Substitutions in an antibody Fv against ClpS

The binder covered a mostly helical surface of the ATP-dependent Clp protease adaptor ClpS from Chitinophagales. Acidic side chains were spread across this surface and an adjoining loop, with aromatic rings among them. The binder was an antibody Fv, made of heavy and light variable domains. All structures and outcomes here were computed by a structure prediction model, and none was tested experimentally.

Target sequence: METEVLPIEKVAGPDTTGGARVILFNDDYHTFDEVIYQLILAINCSYKVGEKMAQTVHTEGKCLVYVGPMEECLSVSAILEEIDLKTQIDFD

Starting design: VH: DVQLVESGGGLVQPGGSRKLSCAASGFTFSEHPFHWVRQAPEMGLEWVAYISKKGSIKYYGDTVKGRFTISRDNPKNTLFLQMTSLRSEDTAMYYCARGRNSGRGRDHPMDYWGQGTSVTVSS VL: NIMLTQSPSSLAVSAGERVTMSCKSTQSLSSFVGKNNDLAWYQQKPGQSPKLLIYWGSTRYSGVPDRFTGSGSGTDFTLTINSVQPEDLAVYYCHQARIPRTFGGGTKLEIK

Here is the predicted structure of the unmutated complex.
């Protein structure tokens, strides 16, 4: 099993609108628990999934944390940035 | 010397309010998260609240959520616990405790504790 | 919520004896990779505030005598005092660091 962190939500089928992605970036002043619990709030993931995402951010500098319609990605990004986490929304 | 000194306890009637303070010295206060932990007479320890270094992140135990507010004043090196809607079961010794800000960050052990301040909620 | 059950609730031993006490959690406290566990042990001597002994399951805090050893992983944890000293009379609490944070009920150690 790869150690890759997966989003909580299932990837939508081919007939959904949306393709935006929220990327979370590392910083030097949030604890892992602060990141994990903000992820749980933002994307409704399990503690274990949030922990893997926080690990990925720490080791790789960034992590994909959400895939979905732009409206949902904007909400996720806003929640993460409430505590000054750095995010970016990408789309293809 | 690391020092944490709680104050503001005392006797309070049910339904009343009380604000506890914790004065810190001997270290850089703003580099540490903090906790409040309480202990009812002849009972075990109960975690009450957490606040992040900047004060922007706060977590509460289920028994106090909605009634207690943790806050900090970093320029004054002071931690606070505002208690409202007090009940007899809130009677306890209240400790402030310094969280560790290690590079690992996951386990926030409380490495220094104050002496406590006593709150008695008497019906 | 993660609950911690400590056993025994109390015990009495003679100085120099080896003591073990247990802390069991309702959920695994294992961290993402490696041997870290989100569990700590605190000592509270009579009339004093708690002091940190062990964190991450088995890491001894600075200044803690090496007779104190934390072991275990996942859901089962043990604090061992290899040769109990009179000053070890205390209540010992385990603590888990997930939200909401919780303590075990404590194990009271008395010296005969």
């Amino acid at each position: 099993m790869e150690t890759e962190v997966l989003p909580i939500e299932k990837v939508a089928g081919p007939d959904t609108t949306g393709g935006a992605r929220v990327i979370l970036f590392n910083d030097d002043y949030h604890t892992f628990d602060e990141v994990i619990y903000q992820l749980i709030l933002a994307i409704n993931c399990s503690y274990k999934v949030g922990e893997k995402m926080a690990q990925t951010v720490h080791t790789e500098g960034k992590c994909l944390v959400y895939v979905g319609p732009m409206e949902e990605c904007l909400s996720v990004s806003a929640i993460l940035e409430e505590i000054d986490l750095k995010t970016q929304i990408d789309f293809d | 010397d690391v020092q944490l000194v709680e104050s503001g306890g005392g006797l309070v009637q049910p339904g009343g309010s009380r604000k506890l303070s914790c004065a810190a010295s001997g270290f850089t206060f703003s580099e540490h998260p903090f906790h409040w932990v309480r202990q009812a007479p002849e009972m075990g320890l109960e975690w009450v609240a957490y606040i992040s270094k900047k004060g922007s992140i706060k977590y509460y135990g289920d028994t106090v959520k909605g009634r207690f507010t943790i806050s900090r004043d970093n320029p004054k090196n002071t931690l606070f616990l505002q208690m409202t809607s007090l009940r007899s079961e809130d009677t306890a010794m209240y400790y402030c405790a310094r969280g560790r800000n290690s590079g690992r960050g996951r386990d926030h052990p409380m490495d220094y504790w104050g002496q406590g301040t006593s709150v008695t909620v008497s019906s | 919520n993660i609950m911690l059950t400590q056993s025994p609730s109390s015990l009495a031993v003679s100085a120099g004896e080896r003591v073990t006490m247990s802390c069991k959690s309702t959920q695994s406290l294992s961290s993402f990779v490696g041997k870290n566990n989100d569990l700590a042990w605190y000592q509270q001597k009579p009339g004093q505030s708690p002091k940190l002994l062990i964190y991450w399951g088995s890491t001894r805090y600075s200044g803690v005598p090496d007779r104190f050893t934390g072991s275990g992983s996942g859901t089962d944890f043990t604090l061992t005092i290899n040769s109990v000293q009179p000053e070890d009379l205390a209540v010992y609490y385990c603590h888990q660091a997930r939200i909401p944070r919780t303590f075990g009920g404590g194990t009271k150690l008395e010296i005969k």

Numbering ran sequentially along each chain, with binder residues marked heavy or light. At the start, heavy CDR-H2 lay against target Glu34, Tyr37 and Ile83, while CDR-H3 reached target Thr31, Phe32, Asp33, Tyr47 and Glu51. Light CDR-L1 met target Glu51 and Gln55, and CDR-L3 met target Asp33, Tyr37 and Tyr47. Each trial was made on the current lead, the best design so far, and compared with it.

Trial 1 combined heavy Y50H + light R98W. Heavy Tyr50 had hydrogen-bonded to target Glu34, and light Arg98 had rested against target Tyr47. Predicted affinity decreased. The variant had no reliable pose from which to read contacts. The shorter histidine may have missed the glutamate, or the bulky tryptophan may have fitted poorly.

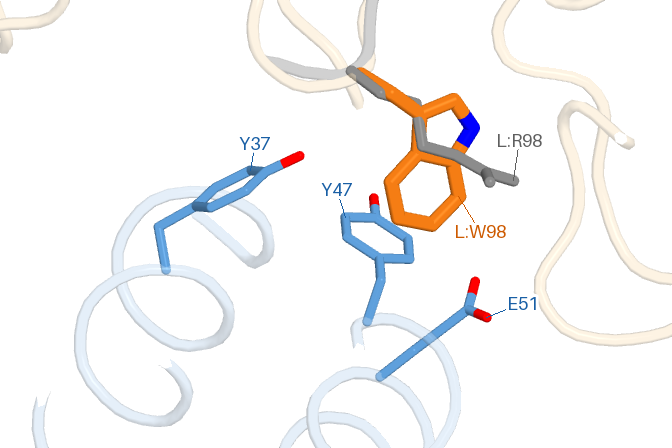
Light R98W overlaid on the earlier pose, with the old side chain gray, the new one orange and target Tyr37, Tyr47 and Glu51 blue. These views use one predicted model apiece and draw its polar contacts as dashes; the text counts only contacts that most of the models share.

Trial 2, heavy Y50R + heavy S52L, replaced the same hydrogen-bonding tyrosine and a serine that grazed target Glu34. The result was a predicted loss, with the binder's placement uncertain. Arginine can pair with glutamate, but suitable geometry may have mattered more here than opposite charge.

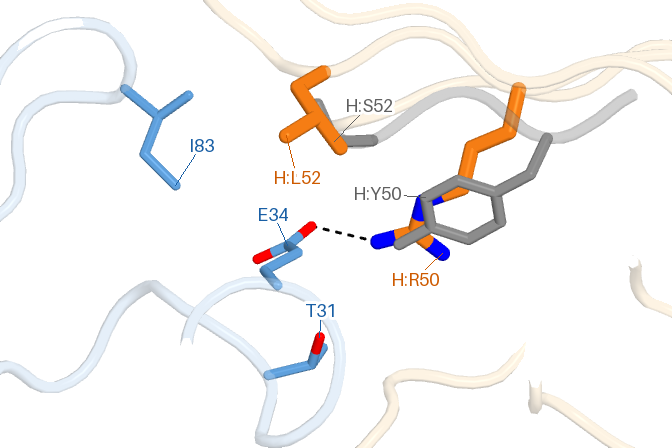
Heavy Y50R + heavy S52L beside target Thr31, Glu34 and Ile83.

Trial 3 made heavy G105L + heavy R106V. The glycine had brushed target Thr31 and Phe32. The arginine had formed salt bridges with target Asp33 and Glu51, hydrogen-bonded to Tyr47 and lain against Phe32. Predicted affinity fell, and no dependable pose emerged. A short, uncharged valine could not make those polar links, which probably contributed.

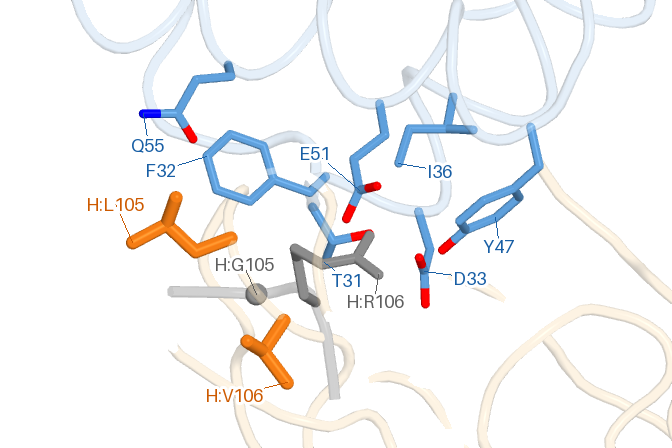
Heavy G105L + heavy R106V overlaid on the earlier pose near target Phe32, Asp33, Tyr47 and Glu51.

Trial 4 introduced heavy Y50P + heavy S52I + light F32Y + light I99T. Both heavy residues had faced target Glu34. Light Phe32 had contacted target Glu51 and Gln55, and light Ile99 had contacted target Tyr37. There was a predicted loss, and the pose was unresolved. Proline removed a hydrogen-bonding side chain and may have strained the backbone, though any of the four could have been responsible.

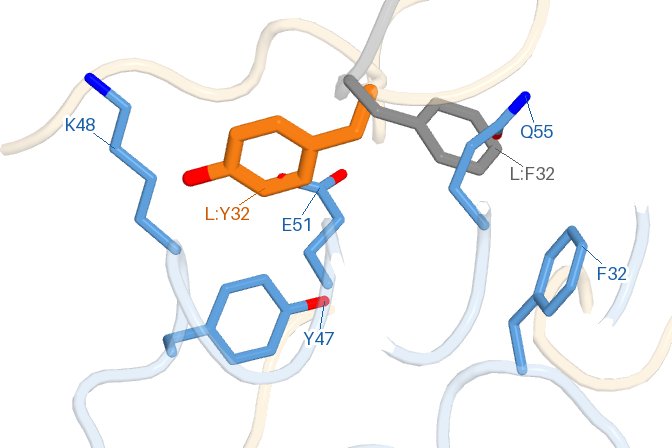
Light F32Y overlaid on the earlier pose near target Glu51 and Gln55.

Trial 5 tested light F32E alone. The phenylalanine had leaned on target Glu51 and Gln55, with its backbone hydrogen-bonded to Glu51. Predicted affinity increased, and the variant became the current lead. Light Glu32 kept both the backbone bond and the packing with target Glu51. Light Val33 now met target Gln55, and heavy Arg104 gained a salt bridge to target Asp28, while heavy Arg106 lost its polar links to target Tyr47 and Glu51. An acid beside another acid was no obvious advantage, so the benefit may have come from the surrounding rearrangement.

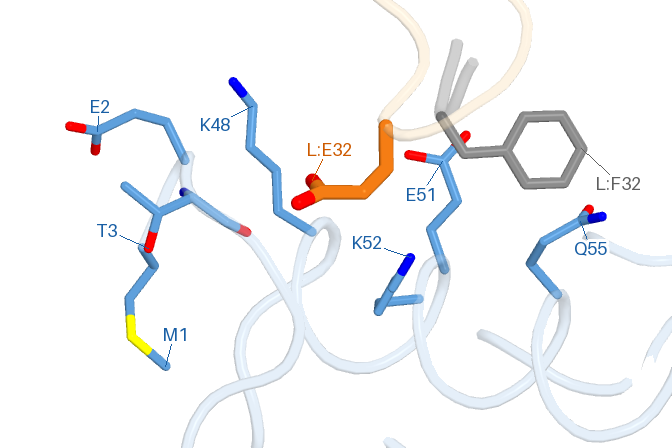
Light F32E with target Lys48, Glu51, Lys52 and Gln55.

In trial 6, light R98F put a ring in place of the arginine lying against target Tyr47. Predicted affinity dropped sharply, leaving no trustworthy pose. Phenylalanine could in principle stack with tyrosine, but it apparently did not replace the arginine's charge or flexible reach.

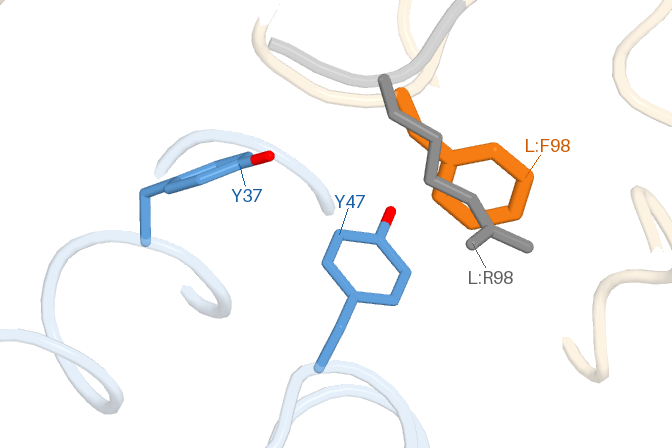
Light R98F beside target Tyr37 and Tyr47.

Trial 7 paired heavy Y59W + light R98S. In the current lead, heavy Tyr59 only skimmed target Asp33, Glu34 and Tyr37, and light Arg98 met target Tyr47. A large predicted loss followed, and the binder could not be placed reliably. Serine was probably too short to preserve the packing, although the larger tryptophan could also have interfered.

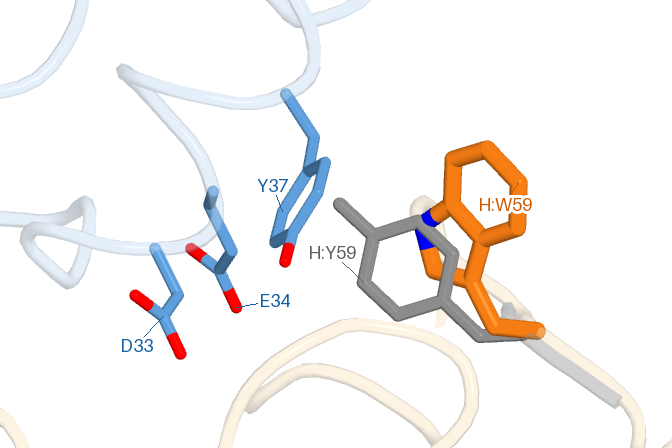
Heavy Y59W overlaid on the earlier pose near target Asp33, Glu34 and Tyr37.

Trial 8 made heavy K53V + heavy D107K + light S31H + light D38V. The first three original residues had hydrogen-bonded to the target's Tyr29 backbone, Thr31 and Glu51, respectively. Heavy Asp107 also sat near the like-charged target Asp33, and light Asp38 grazed target Tyr47. Predicted affinity decreased greatly, with no clear pose. Any relief of charge repulsion may have been outweighed by replacing three hydrogen-bonding residues at once.

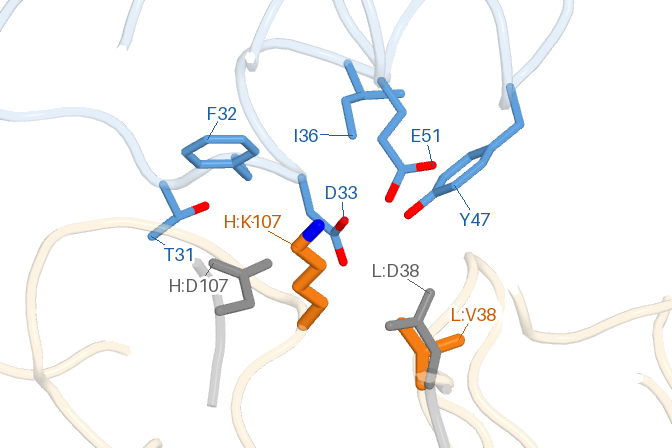
Heavy D107K + light D38V overlaid on the earlier pose near target Thr31, Asp33 and Tyr47.

Trial 9 combined heavy G105L + heavy D107H + light R98N + light R101K. The heavy residues had adjoined target Thr31, light Arg98 had met target Tyr47, and light Arg101 had made marginal contact with target Asp33. The predicted loss was large. Without a credible pose the cause remained open, though disturbing both CDR3 loops may have removed too much support.

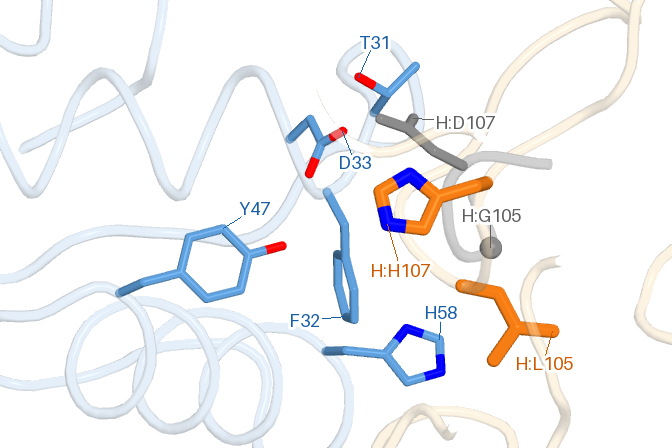
Heavy G105L + heavy D107H with target Thr31, Phe32 and Asp33.

Trial 10 was heavy R104K. The arginine had hydrogen-bonded to target Asn26 and formed a salt bridge with target Asp28. Predicted affinity was essentially unchanged, and the current lead was retained. Lysine lay against target His58 instead, while heavy Lys53 lost its bond to target Tyr29 and heavy Asp107 its packing against target Thr31. The contacts did not readily explain this tolerance, although the preserved positive charge may have helped.

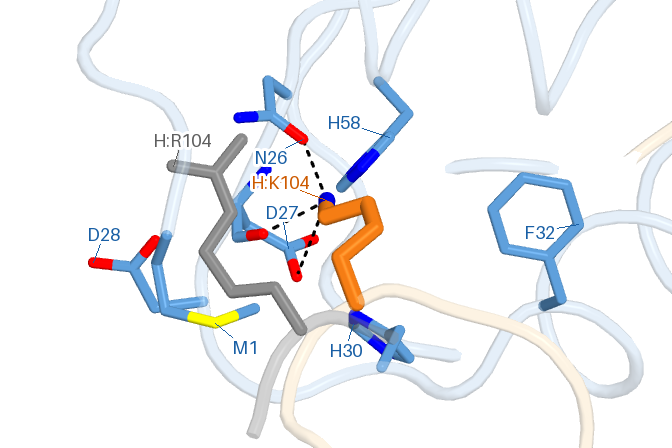
Heavy R104K among target Asn26, Asp27, Asp28 and His58.

Trial 11 returned to the arginine against target Tyr47 with light R98H. Predicted affinity fell steeply, and the pose was uncertain. Histidine is polar but shorter and mostly uncharged, which again suggested a need for length, positive charge or both.

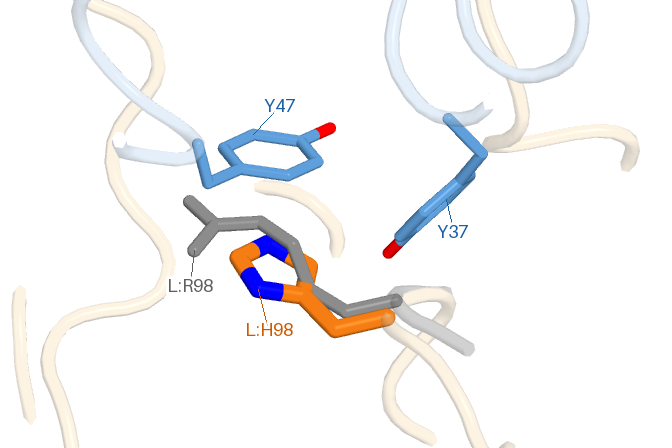
Light R98H overlaid on the earlier pose near target Tyr37 and Tyr47.

Trial 12 introduced heavy Y50N + heavy Y59T + light R98Y + light I99T. Heavy Tyr50 had bonded to target Glu34, with heavy Tyr59 loosely alongside, and the light pair had contacted target Tyr47 and Tyr37. This gave a large predicted loss and no settled pose. Three side chains became smaller, possibly leaving the target helix poorly covered, but their effects could not be separated from removal of the arginine.

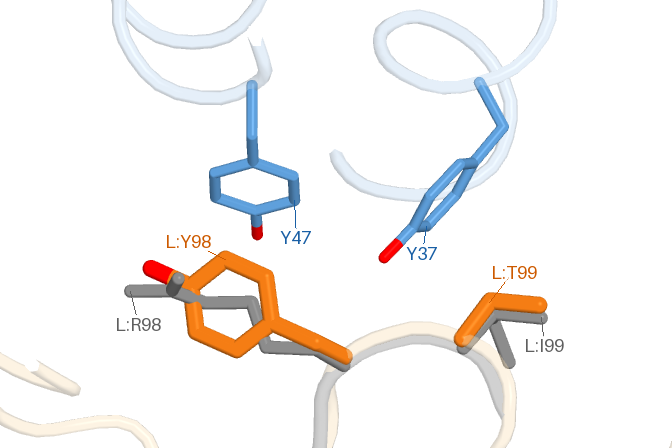
Light R98Y + light I99T overlaid on the earlier pose near target Tyr37 and Tyr47.

Trial 13 paired heavy S56N + heavy G105F. The serine had made no consistent target contact, and the glycine had only brushed target Thr31 and Phe32. The pair produced a predicted gain and was carried forward. Heavy Asn56 lightly touched target Ile83 and Asp84, and heavy Phe105 grazed target Phe32. Heavy Lys54 gained a salt bridge to target Asp84, heavy His108 replaced heavy Asp107 in packing against target Thr31, and heavy Arg104 lost its bridge to target Asp28. With such faint direct contacts, the pair may have acted by adjusting the loops.

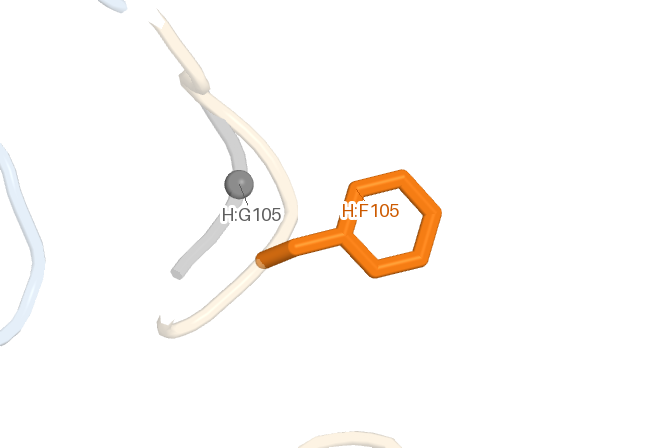
Heavy G105F, with no target residue near enough to be drawn.

Trial 14 made light V33F + light I99F. The valine had rested against target Phe32 and Gln55, and the isoleucine against target Tyr37, to which it also made a backbone hydrogen bond. Predicted affinity decreased. Both rings kept the old packing partners, but the backbone bond disappeared, as did the contact of heavy His108 with target Thr31. The extra bulk may have fitted poorly in this setting.

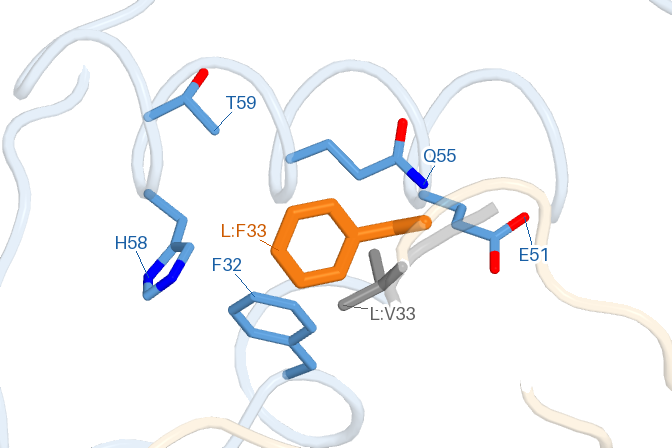
Light V33F beside target Phe32, Gln55 and His58.

Trial 15 tested heavy I57L + heavy R106L. The isoleucine had contacted target Glu34 and Ile83. In the current lead, the arginine touched target Phe32, bridged to Asp33 and had regained its polar links to Glu51 and Tyr47. A large predicted loss resulted, with no reliable pose. As in trial 3, putting a hydrophobic residue between two target acids was a plausible cause, though it was not isolated.

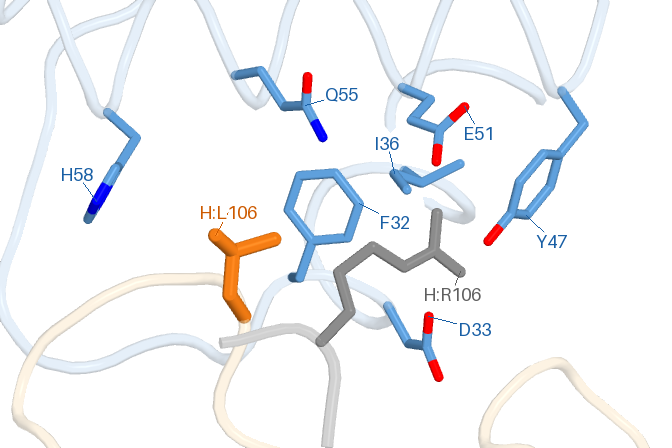
Heavy R106L among target Phe32, Asp33, Tyr47 and Glu51.

Trial 16 combined heavy S52N + heavy I57V + light V33F + light I99F. Heavy Ser52 had skimmed target Glu34, and heavy Ile57 had lain against target Glu34 and Ile83. Light Val33 had met target Phe32 and Gln55, and light Ile99 target Tyr37. Predicted affinity increased greatly, and all four substitutions entered the current lead.

The pose shifted. Heavy Asn52 grazed target Tyr29 and Glu34, while heavy Val57 and light Phe33 kept their predecessors' partners. Light Phe99 covered target Asp33 and Tyr37 without the backbone bond. Heavy Tyr50 added packing against target Glu34, and new hydrogen bonds joined heavy Asn56 to target Tyr29 and heavy Tyr59 to the target Glu34 backbone. Heavy Lys54 lost its bridge to target Asp84. Since the light pair alone had given a predicted loss in trial 14, one or both heavy substitutions probably allowed a seating that accommodated the rings.

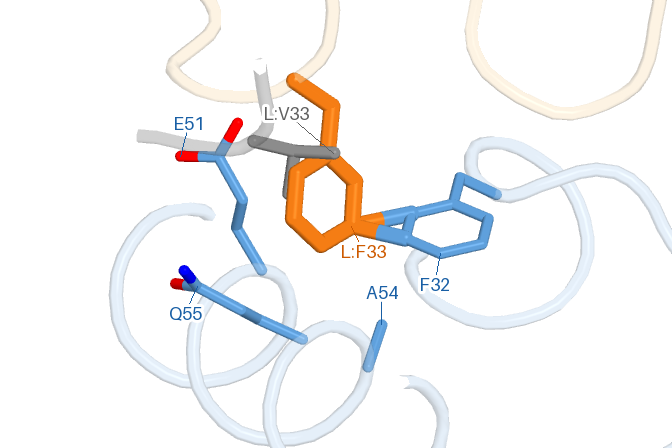
Light V33F with target Phe32, Glu51, Ala54 and Gln55.

Trial 17 made heavy R104Q + light R98Y. Heavy Arg104 had bridged to target Asp27, lain against Asp28 and hydrogen-bonded to the target backbone at Asp27, His30 and Phe32. Light Arg98 had still rested on target Tyr47. Predicted affinity declined. Heavy Gln104 kept only the contact with target Asp28. Light Tyr98 met target Ile36 and Tyr47 and hydrogen-bonded to target Glu51, and light Ile2 also reached target Tyr47. These additions apparently did not offset the lost loop bonds and two positive charges.

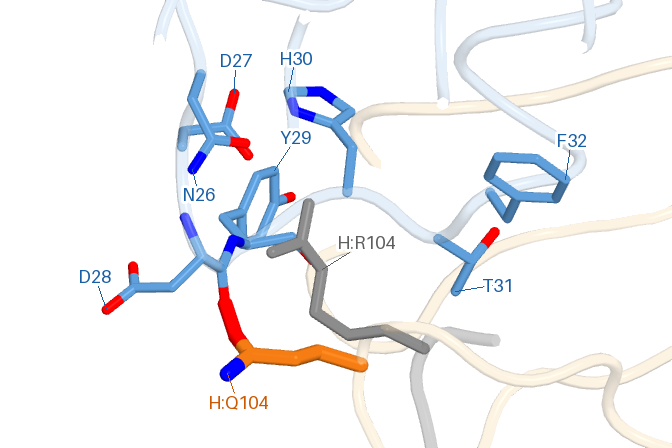
Heavy R104Q beside target Asp27, Asp28, His30 and Phe32.

The best design overall came from trial 16 and showed a large predicted gain over the start. It carried heavy S52N + S56N + I57V + G105F and light F32E + V33F + I99F.

Final design: VH: DVQLVESGGGLVQPGGSRKLSCAASGFTFSEHPFHWVRQAPEMGLEWVAYINKKGNVKYYGDTVKGRFTISRDNPKNTLFLQMTSLRSEDTAMYYCARGRNSGRFRDHPMDYWGQGTSVTVSS VL: NIMLTQSPSSLAVSAGERVTMSCKSTQSLSSEFGKNNDLAWYQQKPGQSPKLLIYWGSTRYSGVPDRFTGSGSGTDFTLTINSVQPEDLAVYYCHQARFPRTFGGGTKLEIK

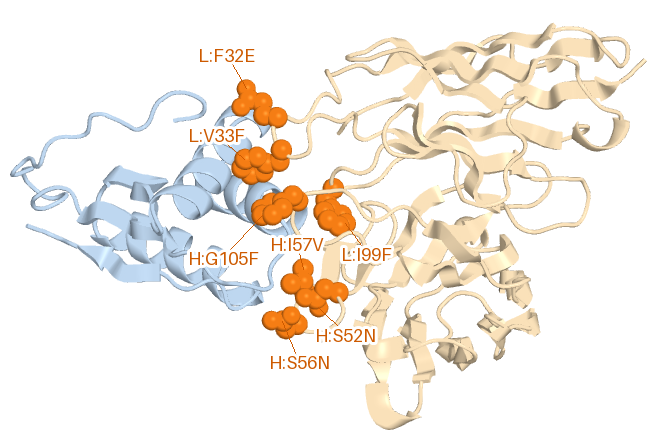
The whole final complex, with the target pale blue, the binder pale orange and side chains that differ from the start as orange spheres.

The predictions favored a binder that met the target's acids with arginines and hydrogen-bond donors. In the final model, heavy Arg104 paired with target Asp27 and light Arg101 with target Asp33. Heavy Tyr50 and Tyr59 held target Glu34, heavy Asn56 bonded to target Tyr29 and Asp84, and light Ser31 and the light Glu32 backbone bonded to target Glu51. Rings covered the target's aromatic patches, with heavy Phe105 and light Phe33 on target Phe32 and light Phe99 on target Tyr37. The two light rings were favored only alongside asparagine at heavy 52 and the compact valine at heavy 57.

The clearest preference was for arginine at light 98, against target Tyr47, since every variant lacking it showed a predicted loss, including two single substitutions. Less directly, the predictions argued against replacing heavy Tyr50 or Asp107, and against hydrophobic residues at heavy 106, although that arginine was not among the main final contacts. At heavy 104, lysine was tolerated in an earlier lead, whereas the variant with neutral glutamine was disfavored. Overall, the predictions favored keeping these polar anchors and adding packing around them, with bulky substitutions judged in combination.